Side-chain edits at an antibody interface with a phage gp6-like head-tail connector protein

A methionine on one helix of the target lies at the centre of the binding site, where loops from both antibody chains meet it. The target is a phage gp6-like head-tail connector protein from Lactobacillaceae, possibly a single domain of it, and the binder is a 222-residue antibody Fv. All structures and effects are computational: prediction, not an assay, decides each outcome.

Target sequence: MTVNPTELMDELHIDQSPTELTTVTNLINEATEIVNHSVSSTETQYQASSIYDLAIKTLATQLYYDRELSKGMSAGLLMMLDQLQGMVSGSDPDGT

Starting design: VH: QVQLQESGPGLVAPSQSLSITCTVSGFSLINYVINWVRQPPGKGLEWLGMIFRDGQTFYNSALKSRLSISKDNSKSQVFLKMNSLHTDDTARYYCARAALFGIGYWGQGTTVTVSS VL: DIVLTQSPASLSASVGETVTITCRASGNVFREVAWYQQKQGKSPQLLVYYASNLEDGVPSRFSGSGSGTQYSLKINSLQPDDFGSYYCQHVGSEFTFGGGTKLEIK

This is the structural model for those sequences.
Amino acid sequence: MTVNPTELMDELHIDQSPTELTTVTNLINEATEIVNHSVSSTETQYQASSIYDLAIKTLATQLYYDRELSKGMSAGLLMMLDQLQGMVSGSDPDGT
Amino acid sequence: QVQLQESGPGLVAPSQSLSITCTVSGFSLINYVINWVRQPPGKGLEWLGMIFRDGQTFYNSALKSRLSISKDNSKSQVFLKMNSLHTDDTARYYCARAALFGIGYWGQGTTVTVSS
Amino acid sequence: DIVLTQSPASLSASVGETVTITCRASGNVFREVAWYQQKQGKSPQLLVYYASNLEDGVPSRFSGSGSGTQYSLKINSLQPDDFGSYYCQHVGSEFTFGGGTKLEIK
């Protein structure tokens, strides 16, 4: 896990209770799976990018405040995912 | 060297359509998101919309009924079209490449004046 | 939709002073905020992203901070080259800009 749960909680002004720490940690893990699935590549070099950590933090934040993503992912998050997808081989969106 | 350059009509009559072409160099449109932003004379910045690598578009909700963004990856060109022009659509129009978060590389912009 | 209110609309300061520009959002924007500088007659330039991260090549005298609905750009030790307009932007569901702050150097 490259995103630190307590650092994210501090950034969001979430009280550091054991219950909230567990929740935020689980959401970071879930967001990581979603981001990795969105890129859908065996190449993992994109995970060293600062965009990768920002995308995970952004998605975990959205899930914290709207667990069902009732309005979908934000355009800003989608832009970060699109850029991560552009970092891997065979990423031509119109080709193969 | 990353460059973006806008080319537009200069002067357009009200009720007509605006078409602006953004020509890019130093990078490929298949790898980057392009944004459109405008700035009326003496006013602030207004985000218009963006186009993703795969052609998916997002628009300013107040303007989306009048806007269309498209691109031709092989020509390194992105296109902005705006219908039903008003005089308050007079502005400098920018195309810009996304950064990590936000809008990192900007063209010089092109001025469009909407007047009878 | 999120509305960003910048304050002050304009300010004057001397070289060497420290200034702070604020950006207040109509709802929580969860640190999805960027800051831009626009010098007279030039295109905007990104300064800060995700509320507090400095874009490469931006001098360290610039810093961003904030959370929730309140965000700030601080410029320490103003230089003559810092005059111009500054904009915050919500980089969320739409990429809304604040109204801008004009900084004049005395």

Binder residues carry the prefix H: for the heavy chain or L: for the light chain, and residues without a prefix belong to the target. Numbering is sequential along each chain. The central methionine is Met79, with Ala75, Gly76, Leu78 and Asp82 on the same helix. Each trial is compared with the current lead, initially the starting design.

Trial 1 makes the edit L:p.Phe95His in CDR-L3. For this variant, predicted binding to the target deteriorates sharply. In the current lead, L:Phe95 rests against Ala75, Gly76 and Met79, a nonpolar patch where small residues let a flat ring approach the helix. The variant cannot be placed reliably on the target, so its contacts are unknown. Histidine is smaller and more polar, and probably suits this patch poorly.

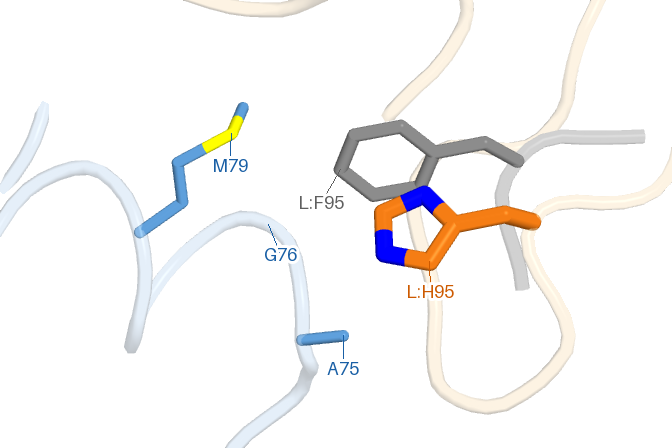
L:p.Phe95His beside Ala75, Gly76 and Met79, with the old side chain in gray, the new one in orange and target residues in blue. Only one of the repeated predictions is pictured each time, with dashes for its possible hydrogen bonds; some don't hold up in repeat predictions, and the text doesn't count them.

Trial 2 introduces L:p.Tyr50Ser in CDR-L2. The variant is expected to lose much of its affinity for the target. L:Tyr50 lies against Leu54 and Lys57, and an aromatic ring is well suited to covering both a leucine and the hydrocarbon stem of a lysine. No dependable complex emerges with serine, which is presumably too short to replace that surface.

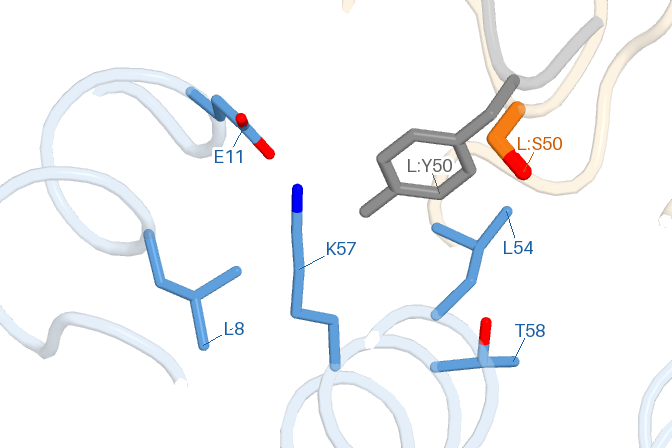
L:p.Tyr50Ser with Leu8, Glu11, Leu54, Lys57 and Thr58.

Trial 3 combines L:p.Arg31Lys in CDR-L1 with L:p.Tyr49Gln in the framework. This variant of the binder suffers a large loss of predicted affinity. In the current lead, L:Arg31 touches Glu11 and L:Tyr49 touches Leu54; the variant's position on the target is uncertain. Lysine keeps the positive charge, whereas glutamine removes a ring from a hydrophobic contact, but the effects of the two edits cannot be separated.

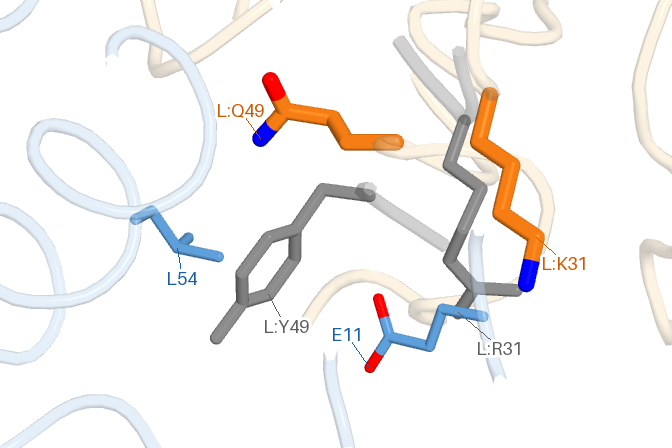
L:p.Arg31Lys and L:p.Tyr49Gln with Glu11 and Leu54.

Trial 4 makes the edit H:p.Phe52Tyr in CDR-H2. The variant's affinity is estimated to be far lower than that of the current lead. H:Phe52 sits against Leu78, Met79 and Asp82, and the tyrosine variant has no reliable binding arrangement. Only a hydroxyl is added, which suggests that the site has little room for it or penalizes burying a polar group.

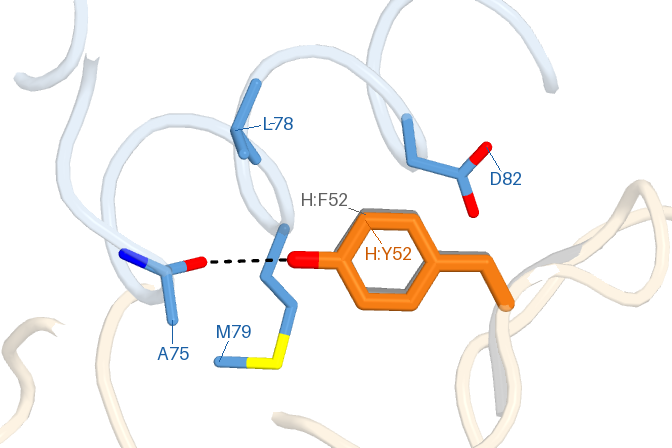
H:p.Phe52Tyr with Ala75, Leu78, Met79 and Asp82.

Trial 5 introduces L:p.Tyr50Gln. For this variant, modelled binding is much weaker. The contacts of L:Tyr50 with Leu54 and Lys57 again give way to an uncertain complex. Glutamine reaches farther than serine yet fares similarly, so the position probably needs the broad face of a ring more than length or hydrogen bonding.

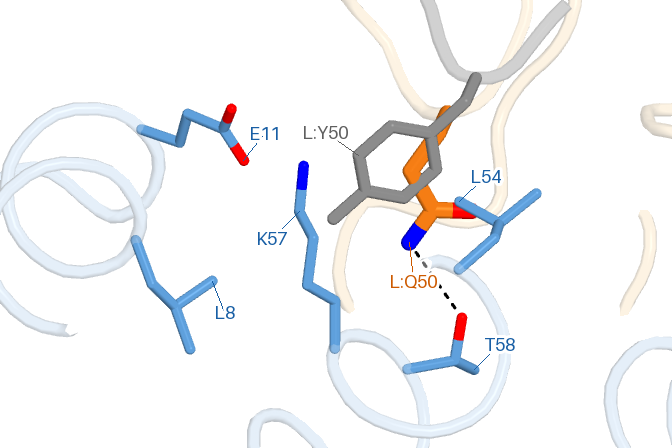
L:p.Tyr50Gln with Leu8, Glu11, Leu54, Lys57 and Thr58.

Trial 6 pairs H:p.Asp54Phe in CDR-H2 with H:p.Gly102Val in CDR-H3. The variant is expected to lose affinity for the target. H:Asp54 touches Pro93 and lies close to the like charge of Asp82. Phenylalanine removes that potential repulsion but makes no stable contact, and valine at H:102 only grazes Met79, as glycine does.

Elsewhere, H:Leu100 gains contact with Leu54, H:Phe101 with Gly76 and L:Val91 with Ala75. Against this, H:Met50 loses Ala75, and H:Phe58 loses both Ala75 and Leu78. The loss may reflect this looser packing around CDR-H2, though it cannot be assigned to either edit.

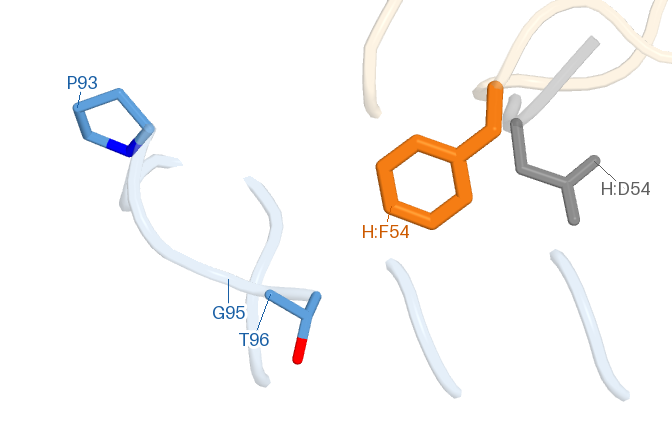
H:p.Asp54Phe with Pro93, Gly95 and Thr96.

Trial 7 makes the edit L:p.Phe95Trp. This variant of the binder is predicted to lose affinity by a wide margin. Where L:Phe95 fits against Ala75, Gly76 and Met79, tryptophan yields no trustworthy placement. Taken with the histidine result, this suggests that aromatic character is not enough, and that the patch favors a nonpolar ring of phenylalanine's size.

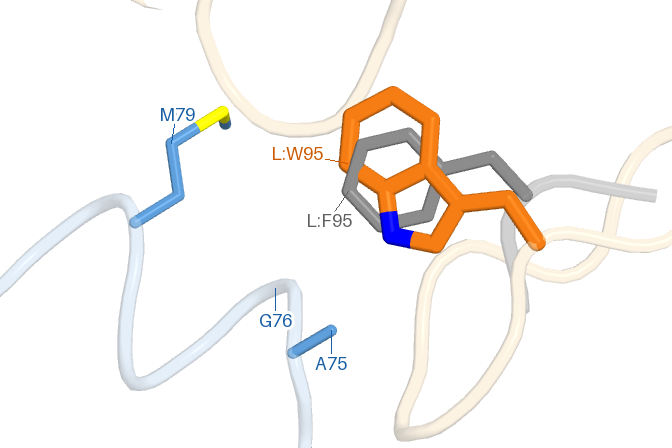
L:p.Phe95Trp with Ala75, Gly76 and Met79.

Trial 8 introduces H:p.Arg53Ser in CDR-H2. The variant's affinity is estimated to be lower than that of the current lead. H:Arg53 forms a salt bridge with Asp82, hydrogen bonds to the Asp82 backbone and to Gln85, and lies along Asp82, Gln85 and Gly86. Its own backbone also bonds to Asp82.

Serine keeps that backbone bond and adds a side-chain hydrogen bond to Asp82, but gives up the rest. H:Asp54 is no longer close to Asp82, yet this relief does not appear to compensate for arginine's charge and reach.

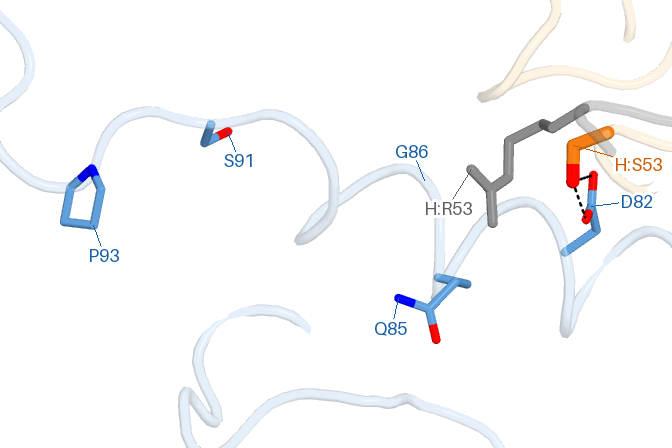
H:p.Arg53Ser with Asp82, Gln85, Gly86, Ser91 and Pro93.

Trial 9 combines H:p.Arg53Tyr and H:p.Asp54Glu. For this variant, predicted binding deteriorates severely. Tyrosine cannot form the salt bridge of H:Arg53 with Asp82, and glutamate keeps a negative charge at a position already near that aspartate. The complex is too uncertain to show new contacts, and either edit could contribute.

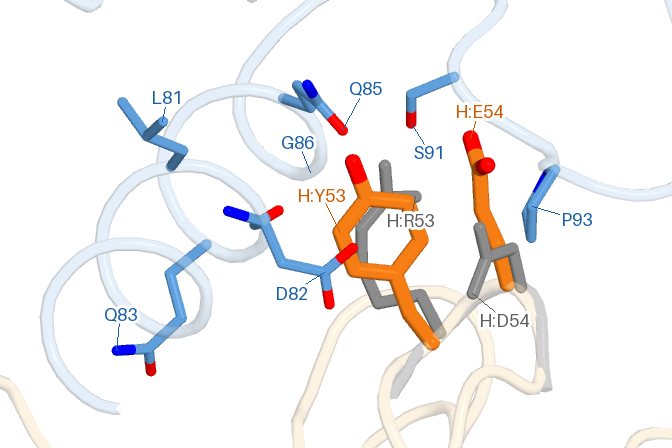
H:p.Arg53Tyr and H:p.Asp54Glu, laid onto the earlier design's pose, with Asp82, Gln83, Gln85, Gly86 and Pro93.

Trial 10 pairs H:p.Arg53Asp with H:p.Leu100Phe in CDR-H3. The variant is expected to lose affinity. The arginine's bonds to Asp82 and Gln85 are replaced by a negative charge close to Asp82. H:Val33 loses contact with Asp82, and H:Asp54 is no longer near it. Meanwhile, phenylalanine at H:100 keeps the leucine's contact with Ile51 and adds Leu54, and H:Asn31 gains a hydrogen bond to Ser91. Charge reversal is a plausible cause of the loss, but neither edit is isolated.

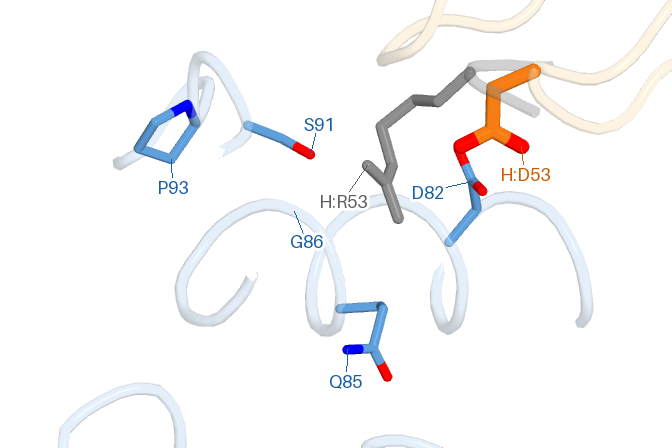
H:p.Arg53Asp with Asp82, Gln85, Gly86, Ser91 and Pro93.

Trial 11 makes the single edit H:p.Arg53Phe. This variant of the binder shows a steep fall in computed affinity. Phenylalanine has neither the charge nor the side-chain donors with which H:Arg53 engages Asp82 and Gln85, and the variant has no well-defined placement. Both variants with a ring here fare worse than those with serine or aspartate, so rigid bulk may add a penalty beyond the lost salt bridge.

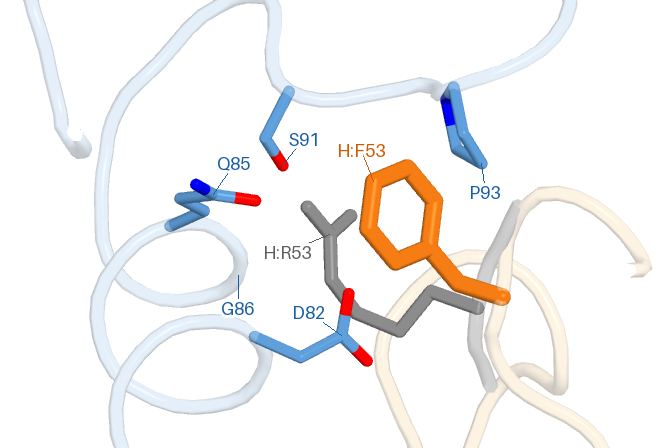
H:p.Arg53Phe, laid onto the earlier design's pose, with Asp82, Gln85, Gly86, Ser91 and Pro93.

Trial 12 introduces H:p.Phe52His. The variant's affinity is estimated to be far below that of the current lead. The fit of H:Phe52 against Leu78, Met79 and Asp82 has no reliable counterpart in the variant. Histidine is smaller than phenylalanine and tyrosine is larger, but both are more polar, which points to polarity as a shared liability beside Leu78 and Met79.

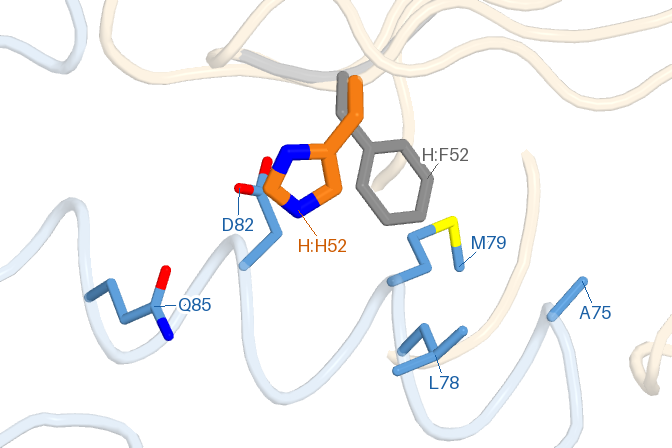
H:p.Phe52His, laid onto the earlier design's pose, with Ala75, Leu78, Met79, Asp82 and Gln85.

Trial 13 makes the edit L:p.Arg31Leu. For this variant, predicted binding persists about unchanged, and the edit is not carried forward. Leucine keeps the arginine's contact with Glu11 and also touches Leu12. A positive charge therefore seems dispensable here, or is offset by the added nonpolar contact. This tolerance casts suspicion on L:p.Tyr49Gln in trial 3, although lysine at L:31 is not tested alone.

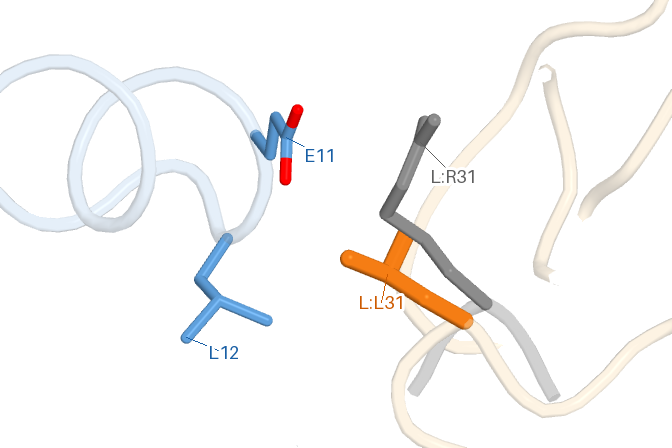
L:p.Arg31Leu with Glu11 and Leu12.

Trial 14 combines H:p.Tyr32His in CDR-H1 with H:p.Ala99Glu in CDR-H3. The variant is expected to gain affinity, and it becomes the current lead with both edits. Neither residue at H:32 makes a stable target contact. H:Ala99 hydrogen bonds to Gln83 through its backbone, whereas glutamate only brushes Gln83. The backbone bond passes to H:Leu100, and H:Phe101 gains contact with Gly76. The benefit may come from a resettling of CDR-H3 against the helix, and neither edit can be credited alone.

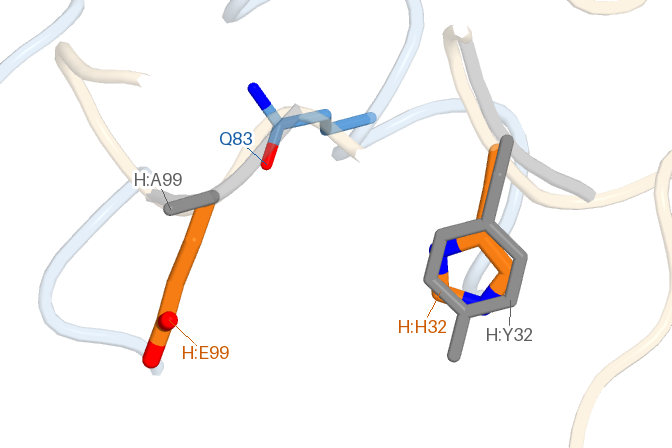
H:p.Ala99Glu and H:p.Tyr32His with Gln83.

Trial 15 pairs H:p.Asp54Trp with H:p.Gly102His. This variant of the binder loses a great deal of predicted affinity. In the current lead, H:Asp54 remains near Asp82 and H:Gly102 makes only marginal contact with Met79; the variant cannot be positioned with confidence. As in trial 6, both positions grow together. Crowding or loss of glycine's backbone flexibility could be responsible, but the contacts do not settle the cause.

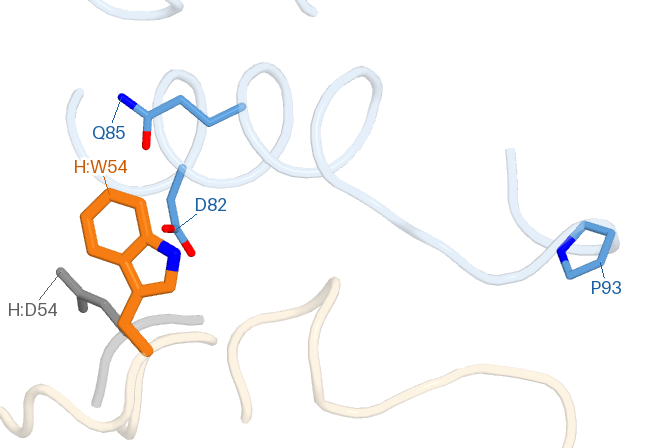
H:p.Asp54Trp with Asp82, Gln85 and Pro93.

Trial 16 makes the edit H:p.Phe101Leu in CDR-H3. The variant's affinity is estimated to be higher than that of the current lead, and the edit is kept. Leucine touches Gly76 and Met80, just as phenylalanine does, and L:Ser67 in the framework gains packing against His13. A smaller, branched side chain may fit this nonpolar surface more comfortably, although the largely unchanged contacts do not establish that.

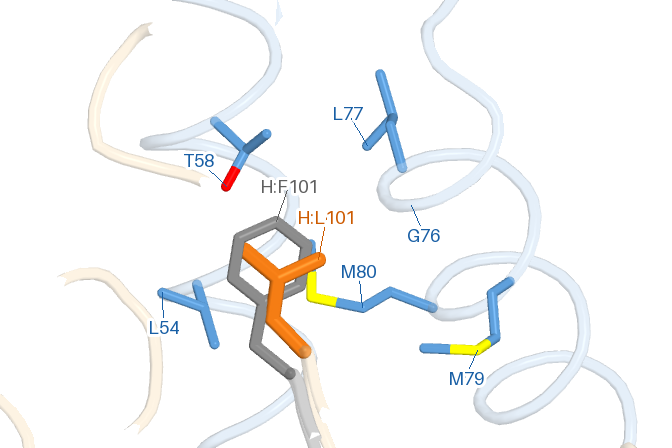
H:p.Phe101Leu with Leu54, Thr58, Gly76, Leu77, Met79 and Met80.

Trial 17 introduces L:p.Val91Leu in CDR-L3. For this variant, modelled binding improves, and it becomes the current lead. Valine and leucine both form a backbone-to-backbone hydrogen bond with Gly76, so the contacts do not explain the gain. Leucine might support the loop better from within the antibody.

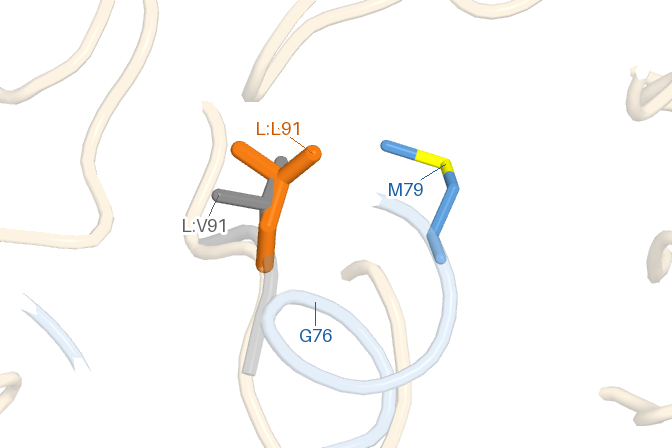
L:p.Val91Leu with Gly76 and Met79.

Trial 18 makes the edit L:p.Phe30Glu in CDR-L1. The variant is expected to gain affinity, and the edit is carried forward. L:Phe30 lies against Thr61 and Tyr65; glutamate keeps both contacts and adds Gln62. These neighbors all bear polar groups and may suit a flexible, polar side chain better than a hydrophobic ring, although the glutamate shows no hydrogen bond or salt bridge to them.

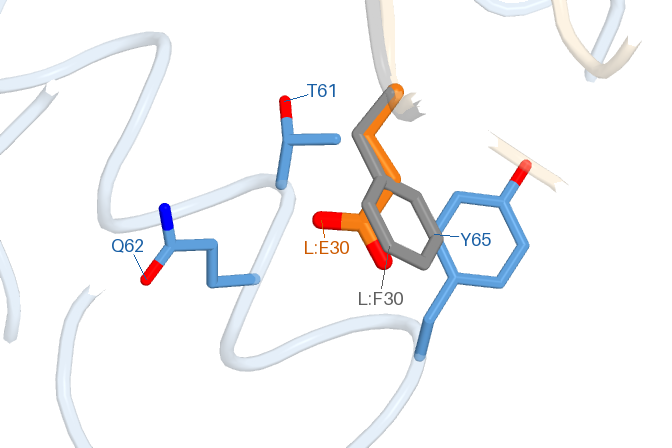
L:p.Phe30Glu with Thr61, Gln62 and Tyr65.

The best design overall carries H:p.Tyr32His, H:p.Ala99Glu, H:p.Phe101Leu, L:p.Val91Leu and L:p.Phe30Glu. Its predicted binding is far stronger than that of the starting design, and its interface is modelled with confidence. Some unedited residues also have new contacts: L:Glu32 touches Thr58 and hydrogen bonds to Gln62 and Ser74, while L:Arg31 reaches Leu12 and bonds to the Glu11 backbone.

Final design: VH: QVQLQESGPGLVAPSQSLSITCTVSGFSLINHVINWVRQPPGKGLEWLGMIFRDGQTFYNSALKSRLSISKDNSKSQVFLKMNSLHTDDTARYYCARAELLGIGYWGQGTTVTVSS VL: DIVLTQSPASLSASVGETVTITCRASGNVEREVAWYQQKQGKSPQLLVYYASNLEDGVPSRFSGSGSGTQYSLKINSLQPDDFGSYYCQHLGSEFTFGGGTKLEIK

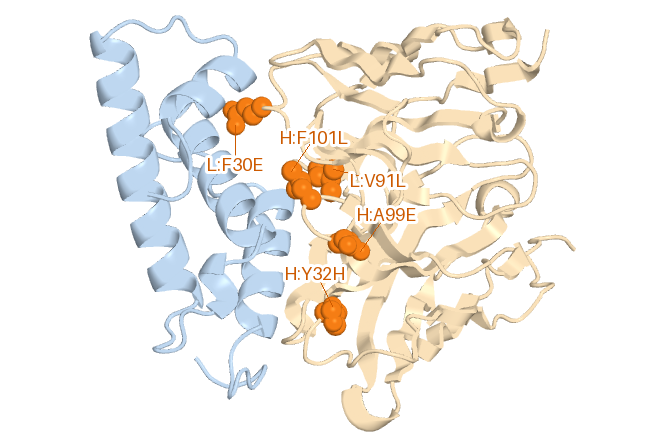
The whole final complex, with the target in pale blue, the binder in pale orange and side chains that differ from the start as orange spheres.

The predictions favor a binder that covers the helix around Met79 with closely fitted nonpolar side chains: phenylalanine at H:52 and L:95, and leucine at H:101 against Gly76 and Met80. They favor arginine at H:53 for Asp82 and Gln85, and tyrosine at L:50 for Leu54 and Lys57, probably supported by L:Tyr49. Backbone hydrogen bonds from L:91 and L:92 to the Ala75–Gly76 segment, and from H:100 to Gln83, complete the modelled core. Leucine is preferred to valine at L:91, glutamate to phenylalanine at L:30, and H:His32 with H:Glu99 is favored as a pair, while L:31 accepts arginine or leucine. The predictions disfavor more polar or larger rings at H:52 and L:95, serine or glutamine at L:50, replacement of H:Arg53 (especially by a ring), and enlarging H:54 and H:102 together.